Side-chain requirements of a minibinder against a short-chain dehydrogenase

The starting design is a 77-residue minibinder that lays its first strand alongside a strand of its target, a short-chain dehydrogenase, with two helices resting on the surfaces to either side.

Target sequence: MGQTGVGFPTLTHYSASKGGIVGMTETLALELAPYNIRVNAISPGAIETPMINSLKADSKTMEGILARIPLHRVGKPEEVSNLVLFLASDASSYMTGSTVVIDGGWLAT

Starting binder: PPPPNTVIILAKPLFLGSGGSEADRAERAAFREILEDARRRAAESSDLPPPLIIDASEDLEETRREVREYARRVLAQ

Binder residues 6, 8, 10, 12 and 14 form a ladder of backbone hydrogen bonds along target Asn36 to Pro44. All structures and effects on binding described here come from computational prediction, not from experiment. Each mutant is compared with the parent sequence, the best design so far. Mutated residues belong to the binder, and the partners they contact belong to the target.

1. In p.Thr6Ile+p.Ala30Leu, the original threonine bonds to the backbone of target Asn36 and Arg38, and the alanine touches Thr49. Predicted affinity decreases. Ile6 loses the Asn36 bond and Leu30 moves to target Pro50, so a loosened strand end may contribute.

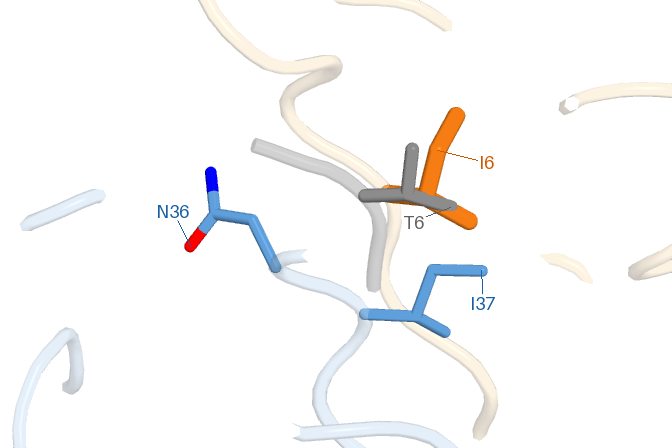
The p.Thr6Ile site, with the old side chain gray, the new one orange, and target Asn36 and Ile37 blue. Here and below, any dashes link polar atoms that lie close in one sampled model; the text goes by what most predictions agree on, which may be fewer bonds.

2. The mutant p.Phe15Tyr+p.Ile34Ser alters a loop contact with target Pro9, Gly45 and Ala46 and a first-helix contact with Pro77 and Val80. It is predicted to be harmless, but is not retained. Tyr15 touches target Pro9 and Trp106, while binder Ser34 and Glu27 disengage, suggesting that their contacts are dispensable or compensated.

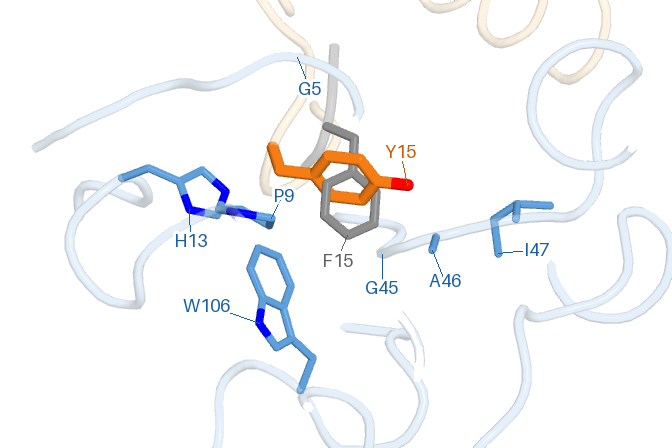
The p.Phe15Tyr site with target Pro9, Gly45, Ala46 and Trp106.

3. Before p.Ile8Met+p.Glu27Gln, the strand isoleucine rests against target Ile37 and Val39, and the helical glutamate hydrogen-bonds to Thr49. Predicted affinity is much lower. Met8 additionally reaches target Leu32, while Gln27 loses contact. These changes do not readily explain so large an effect.

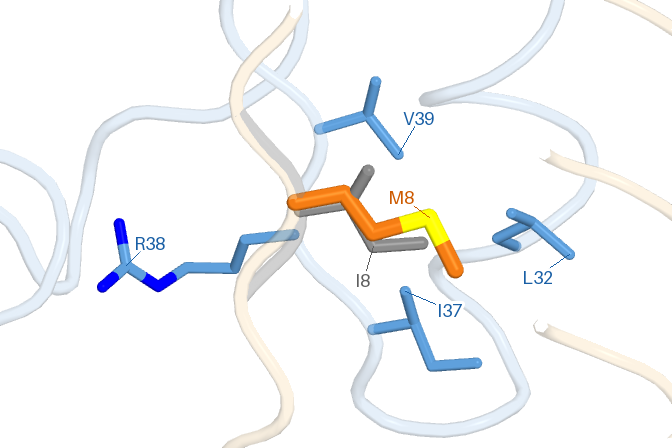
The p.Ile8Met site with target Leu32, Ile37 and Val39.

4. The mutations p.Ala11Arg+p.Ile53Met+p.Leu75Glu replace residues touching target Ile42, Val84 and Tyr35, respectively. Together they are expected to reduce affinity. Met53 and Glu75 keep those partners, but Arg11 adopts the backbone bond to target Ile42 that binder Lys12 makes in the parent. The strand apparently slips by one residue, perhaps to accommodate arginine.

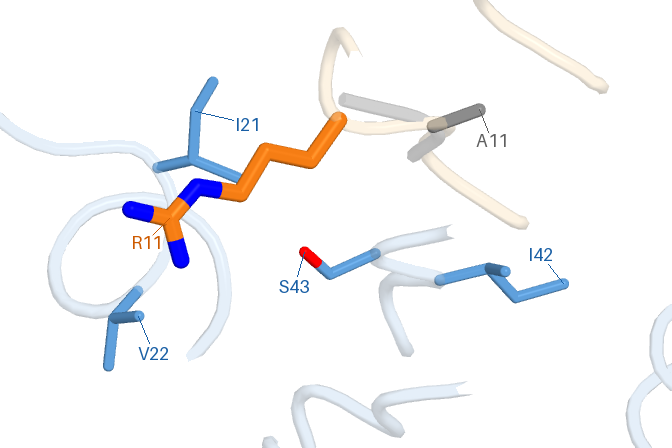
The p.Ala11Arg site with target Ile21, Ile42 and Ser43, the old binder overlaid on the new pose.

5. With p.Ala11Ile+p.Glu27Lys, the contacts concerned are alanine's with target Ile42 and glutamate's with Thr49 and Met51. The pair is predicted to be harmful. Ile11 moves to target Pro44, which binder Phe31 leaves, Lys27 finds no steady partner, and binder Phe15 loses contacts. Added bulk may disturb the neighbouring loop.

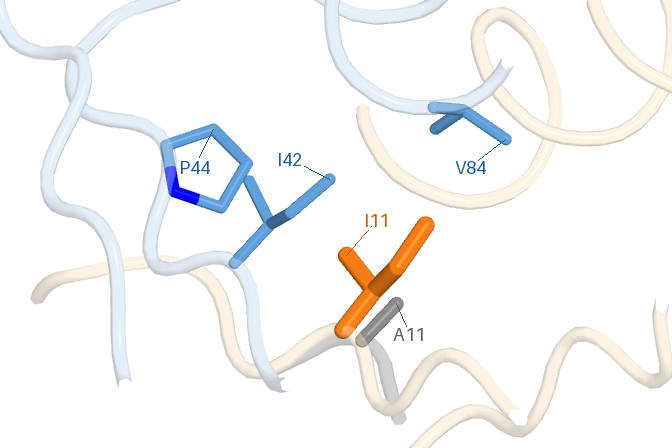
The p.Ala11Ile site with target Ile42, Pro44 and Val84.

6. In p.Pro13Ser+p.Leu48Glu+p.Ile53Pro, the first two residues originally graze the target from loops, while Ile53 meets target Val84 from the second strand. Predicted affinity decreases sharply. Glu48 and Pro53 make no stable contact, and binder Ile8 and Leu10 lose packing. Proline lacks a backbone amide hydrogen and may disrupt the binder's sheet.

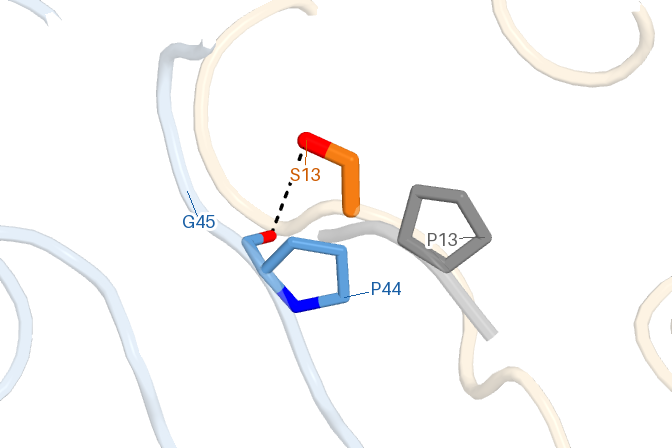
The p.Pro13Ser site with target Pro44 and Gly45.

7. The mutant p.Thr6Val+p.Ile9Pro+p.Leu10His changes three strand residues: Thr6 touches target Ile37, Ile9 meets Ile42, Val84 and Leu87, and Leu10 meets Ile21, Val39 and Ala41. It is predicted to diminish binding. The pose shifts, Pro9 retains only Ile42, and His10 lacks leucine's two backbone bonds. Proline and a polar ring probably suit this hydrophobic pairing poorly.

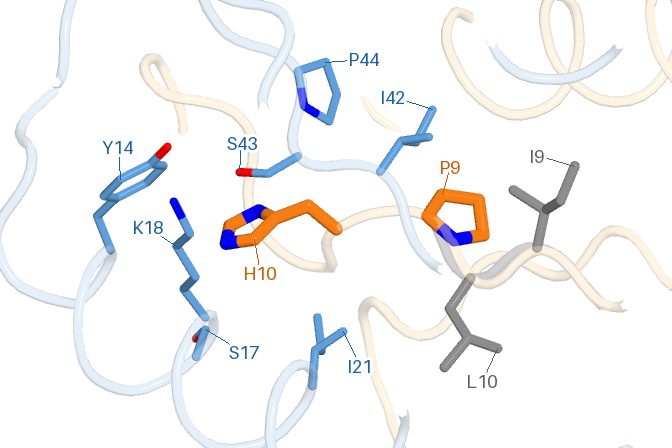
The p.Ile9Pro+p.Leu10His sites with target Ile21, Ile42 and Ser43, the old binder overlaid on the new pose.

8. For p.Ile9Arg+p.Arg64Lys+p.Leu75Tyr, the original partners are the target's Val84 patch, Met24 and Tyr35, respectively. Predicted affinity is lower. Lys64 disengages, Tyr75 keeps its partner, and Arg9 adopts position 10's backbone bonds in a shifted pose, plausibly to avoid burying its charge.

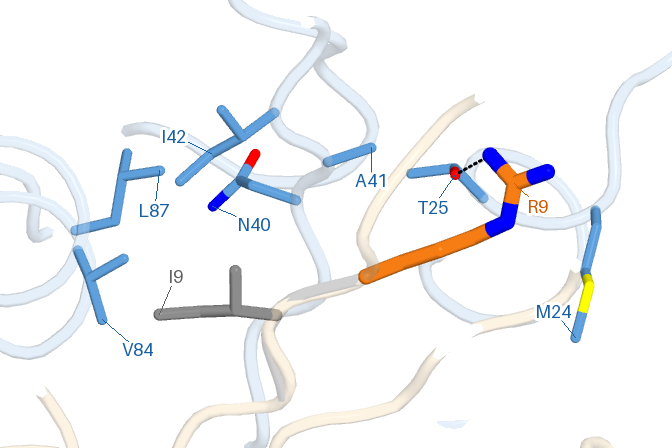
The p.Ile9Arg site with target Met24, Thr25, Ile42 and Val84.

9. Before p.Ile34Leu+p.Ala38His+p.Glu69Ala, Ile34 touches target Pro77 and Val80, Ala38 touches Ser81 and Val84, and Glu69 has no steady partner. The combination is expected to reduce affinity greatly. His38 bonds to target Ser81, but binder Arg41 loses its bond to Asn82. The larger ring may unseat the first helix.

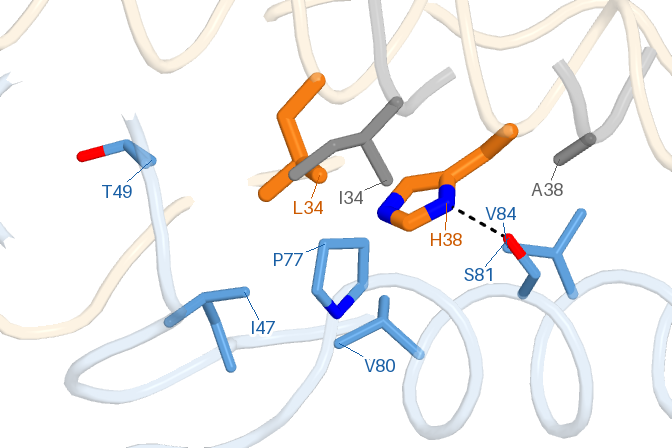
The p.Ile34Leu+p.Ala38His sites with target Pro77, Val80, Ser81 and Val84.

10. The first-helix mutations p.Ala30Asp+p.Asp37Leu replace an alanine against target Thr49 and an aspartate without stable contacts. Predicted affinity increases, and this becomes the parent sequence. Asp30 hydrogen-bonds to target Thr49 and the Met51 backbone, while Leu37 covers Pro77, Glu78 and Ser81. The polar anchor, the added packing or both may be responsible.

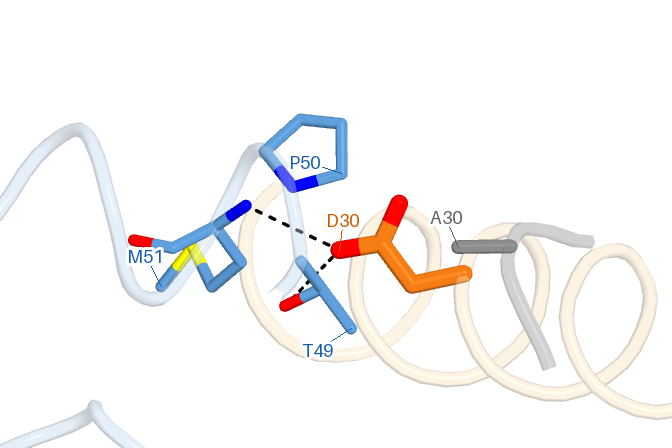
The p.Ala30Asp site with target Thr49, Pro50 and Met51.

11. In p.Ala11Val+p.Lys12Arg+p.Ile34Leu, alanine initially touches target Ile42, lysine meets Ser17 and Ile21, and isoleucine meets Ile47, Thr49 and Val80. Predicted affinity is essentially unchanged, and the parent stays. Val11 moves to target Pro44, Arg12 preserves lysine's hydrogen bonds, and Leu34 keeps Ile47 and Val80, consistent with conservative substitution.

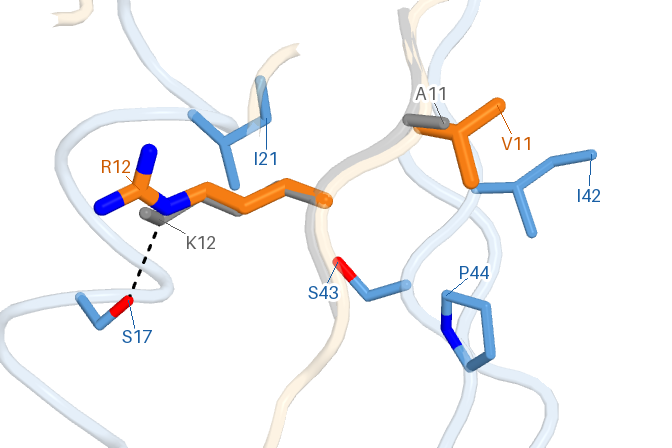
The p.Ala11Val+p.Lys12Arg sites with target Ser17, Ile21, Ile42 and Pro44.

12. The pair p.Leu10Met+p.Phe31Leu alters the leucine among target Ile21, Thr25, Val39 and Ala41, and the ring against Pro44. It is predicted to be harmful. The pose shifts, Met10 moves to target Ile42, Pro44 and Val80, and Leu31 detaches. Leucine's shape at position 10 may help hold the strand in register.

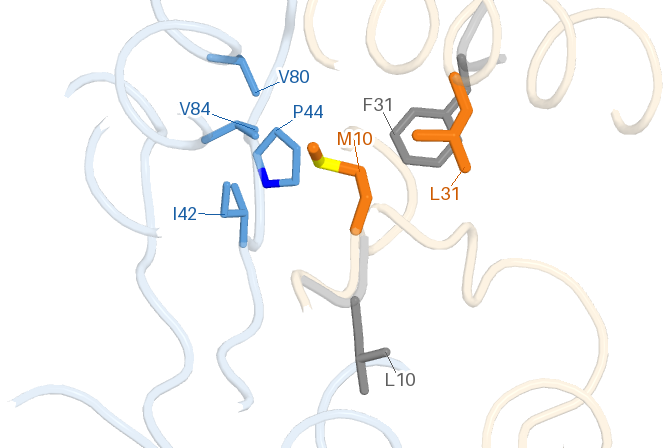
The p.Leu10Met+p.Phe31Leu sites with target Ile42, Pro44 and Val80, the old binder overlaid on the new pose.

13. Before p.Asn5Tyr+p.Ile8Met+p.Lys12Leu, Asn5 bonds to target Asn36, Ile8 touches Ile37 and Val39, and Lys12 bonds to Ser17, Ile42 and Ser43. Predicted affinity decreases. Tyr5 pairs with target Asn36 and Arg38, Met8 faces Val84 on the opposite side, and Leu12 disengages, again suggesting a slipped strand.

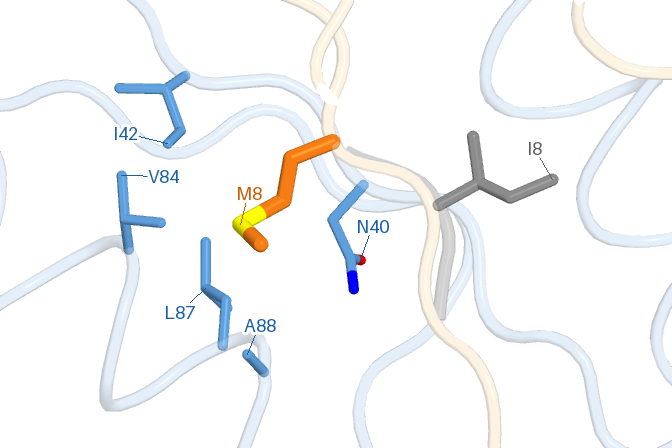
The p.Ile8Met site with target Val84, Leu87 and Ala88, the old binder overlaid on the new pose.

14. The mutant p.Ile8Met+p.Arg64Leu changes the strand's contact with target Ile37 and Val39 and a second-helix contact with Met24. It is predicted to diminish binding. Met8 trades Ile37 for Leu32, Leu64 loses contact, and binder Arg68 loses its salt bridge to target Glu31. Either mutation could unsettle the second helix.

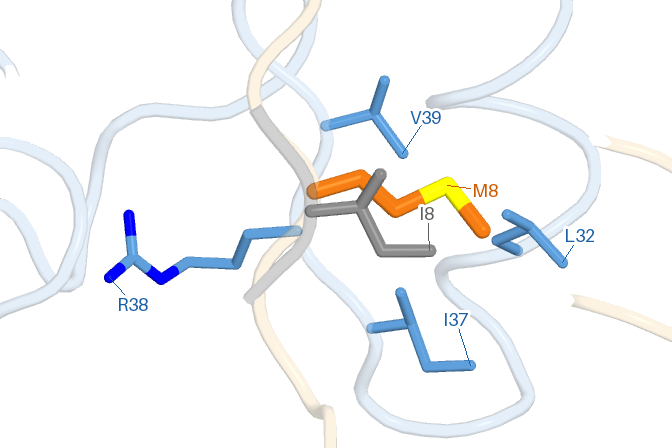
The p.Ile8Met site with target Leu32, Ile37 and Val39.

15. In p.Arg41Leu+p.Ala42Phe+p.Thr63Leu, arginine initially bonds to target Glu78, Ser81 and Asn82, alanine brushes Leu85, and threonine touches Met24. Predicted affinity is far lower. Leu41 makes none of those bonds, Phe42 lies against target Leu85 and Ala88, and Leu63 keeps Met24. Extra packing apparently cannot replace the polar network, though crowding may also contribute.

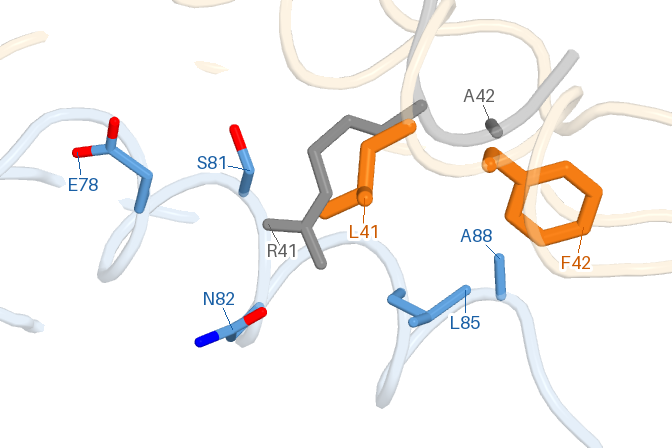
The p.Arg41Leu+p.Ala42Phe sites with target Glu78, Ser81, Asn82 and Leu85.

16. The mutations p.Ile8Leu+p.Ile34Met replace one isoleucine against target Ile37 and Val39 and another against Ile47, Thr49 and Val80. They are expected to reduce affinity. Met34 reaches target Pro44 and Pro77, while Leu8 keeps its backbone bonds but loses Ile37. Since both remain hydrophobic, shape probably matters.

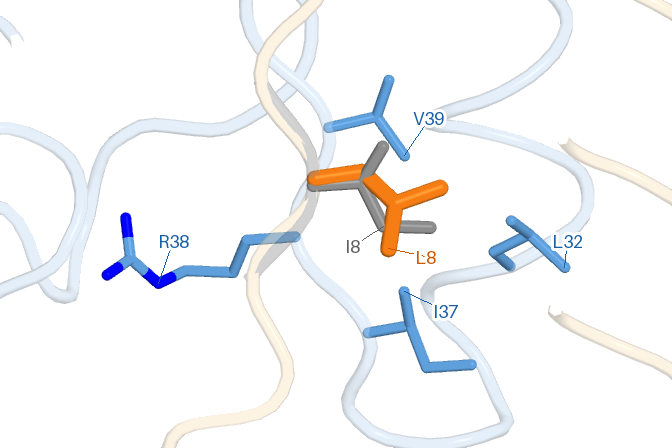
The p.Ile8Leu site with target Leu32, Ile37 and Val39.

17. For p.Val7Ile+p.Ile8Tyr+p.Ala11Glu, the original strand residues touch target Ala88, the Ile37 and Val39 pair, and Ile42, respectively. The mutant is predicted to be very harmful. Ile7 takes over position 8's contacts, Tyr8 turns toward target Val84, Leu87 and Ala88, and Glu11 pairs with Ile42. Bulk or charge may force this change of register.

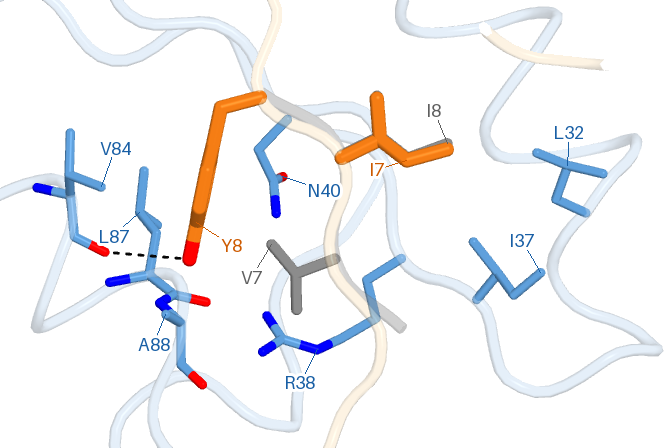
The p.Val7Ile+p.Ile8Tyr sites with target Ile37, Val84 and Ala88, the old binder overlaid on the new pose.

18. With p.Leu10Asp+p.Lys12Met, both original residues touch target Ile21 and bond to the Ile42 backbone. Predicted affinity decreases. In the shifted pose, Asp10 only grazes the target and Met12 has no stable contact, probably in part because a carboxylate is costly to bury in leucine's place.

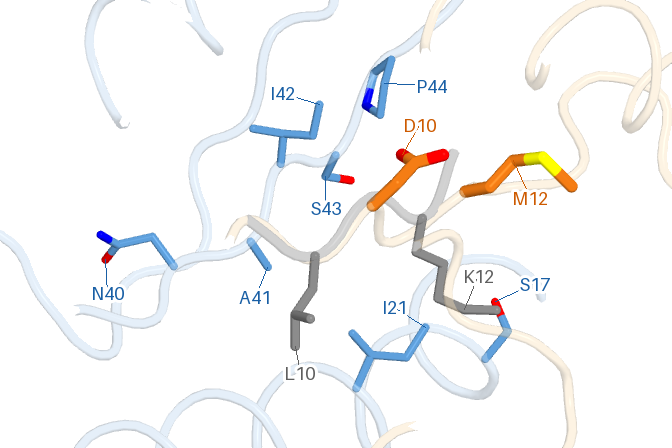
The p.Leu10Asp+p.Lys12Met sites with target Ser17, Ile21 and Ile42, the old binder overlaid on the new pose.

19. Before p.Asn5Lys+p.Thr6Ala+p.Leu60Asp, Asn5 bonds to target Asn36, Thr6 touches Ile37, and second-helix Leu60 meets Gly20 and Met24. The combination is predicted to boost binding and is retained. Ala6 keeps threonine's contacts, Asp60 still touches Met24, and the backbones of binder Lys5 and Pro3 bond to target Asn36. Extended strand pairing may explain the gain, although no mutation is isolated.

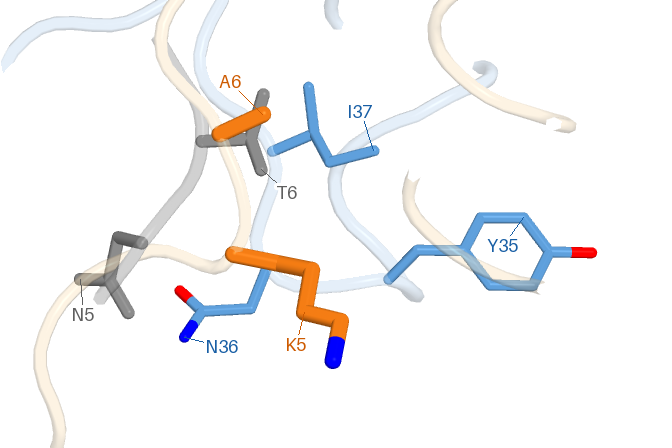
The p.Asn5Lys+p.Thr6Ala sites with target Tyr35, Asn36 and Ile37.

The best design overall is p.Asn5Lys+p.Thr6Ala+p.Ala30Asp+p.Asp37Leu+p.Leu60Asp. Its interface is modelled with confidence, and its predicted affinity is higher than that of the starting design.

Final binder: PPPPKAVIILAKPLFLGSGGSEADRAERADFREILELARRRAAESSDLPPPLIIDASEDDEETRREVREYARRVLAQ

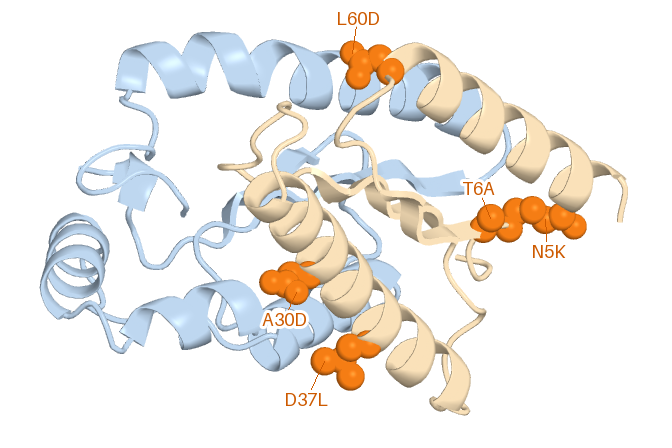
The final complex, with the target pale blue, the binder pale orange, and side chains differing from the start as orange spheres.

Against this target, the predictions favor a binder strand paired in register with target Asn36 to Pro44. Binder Ile8 and Leu10 supply branched hydrophobic side chains on one face, with Val7, Ile9 and a small residue at 11 on the other, followed by lysine or arginine at 12. Binder Lys5, Ala6 and Asp60 are favored as a group.

On the binder's first helix, the predictions favor Asp30 beside the target's Thr49 loop together with Leu37 over target Pro77, small residues at 38 and 42, and Arg41 bonding to target Ser81 and Asn82. They disfavor combinations that put proline in either strand, place charge at binder positions 9 to 11, or replace Ile8 or Leu10, even with another hydrophobic residue. Because every mutant combines several changes, each single-position preference remains an inference.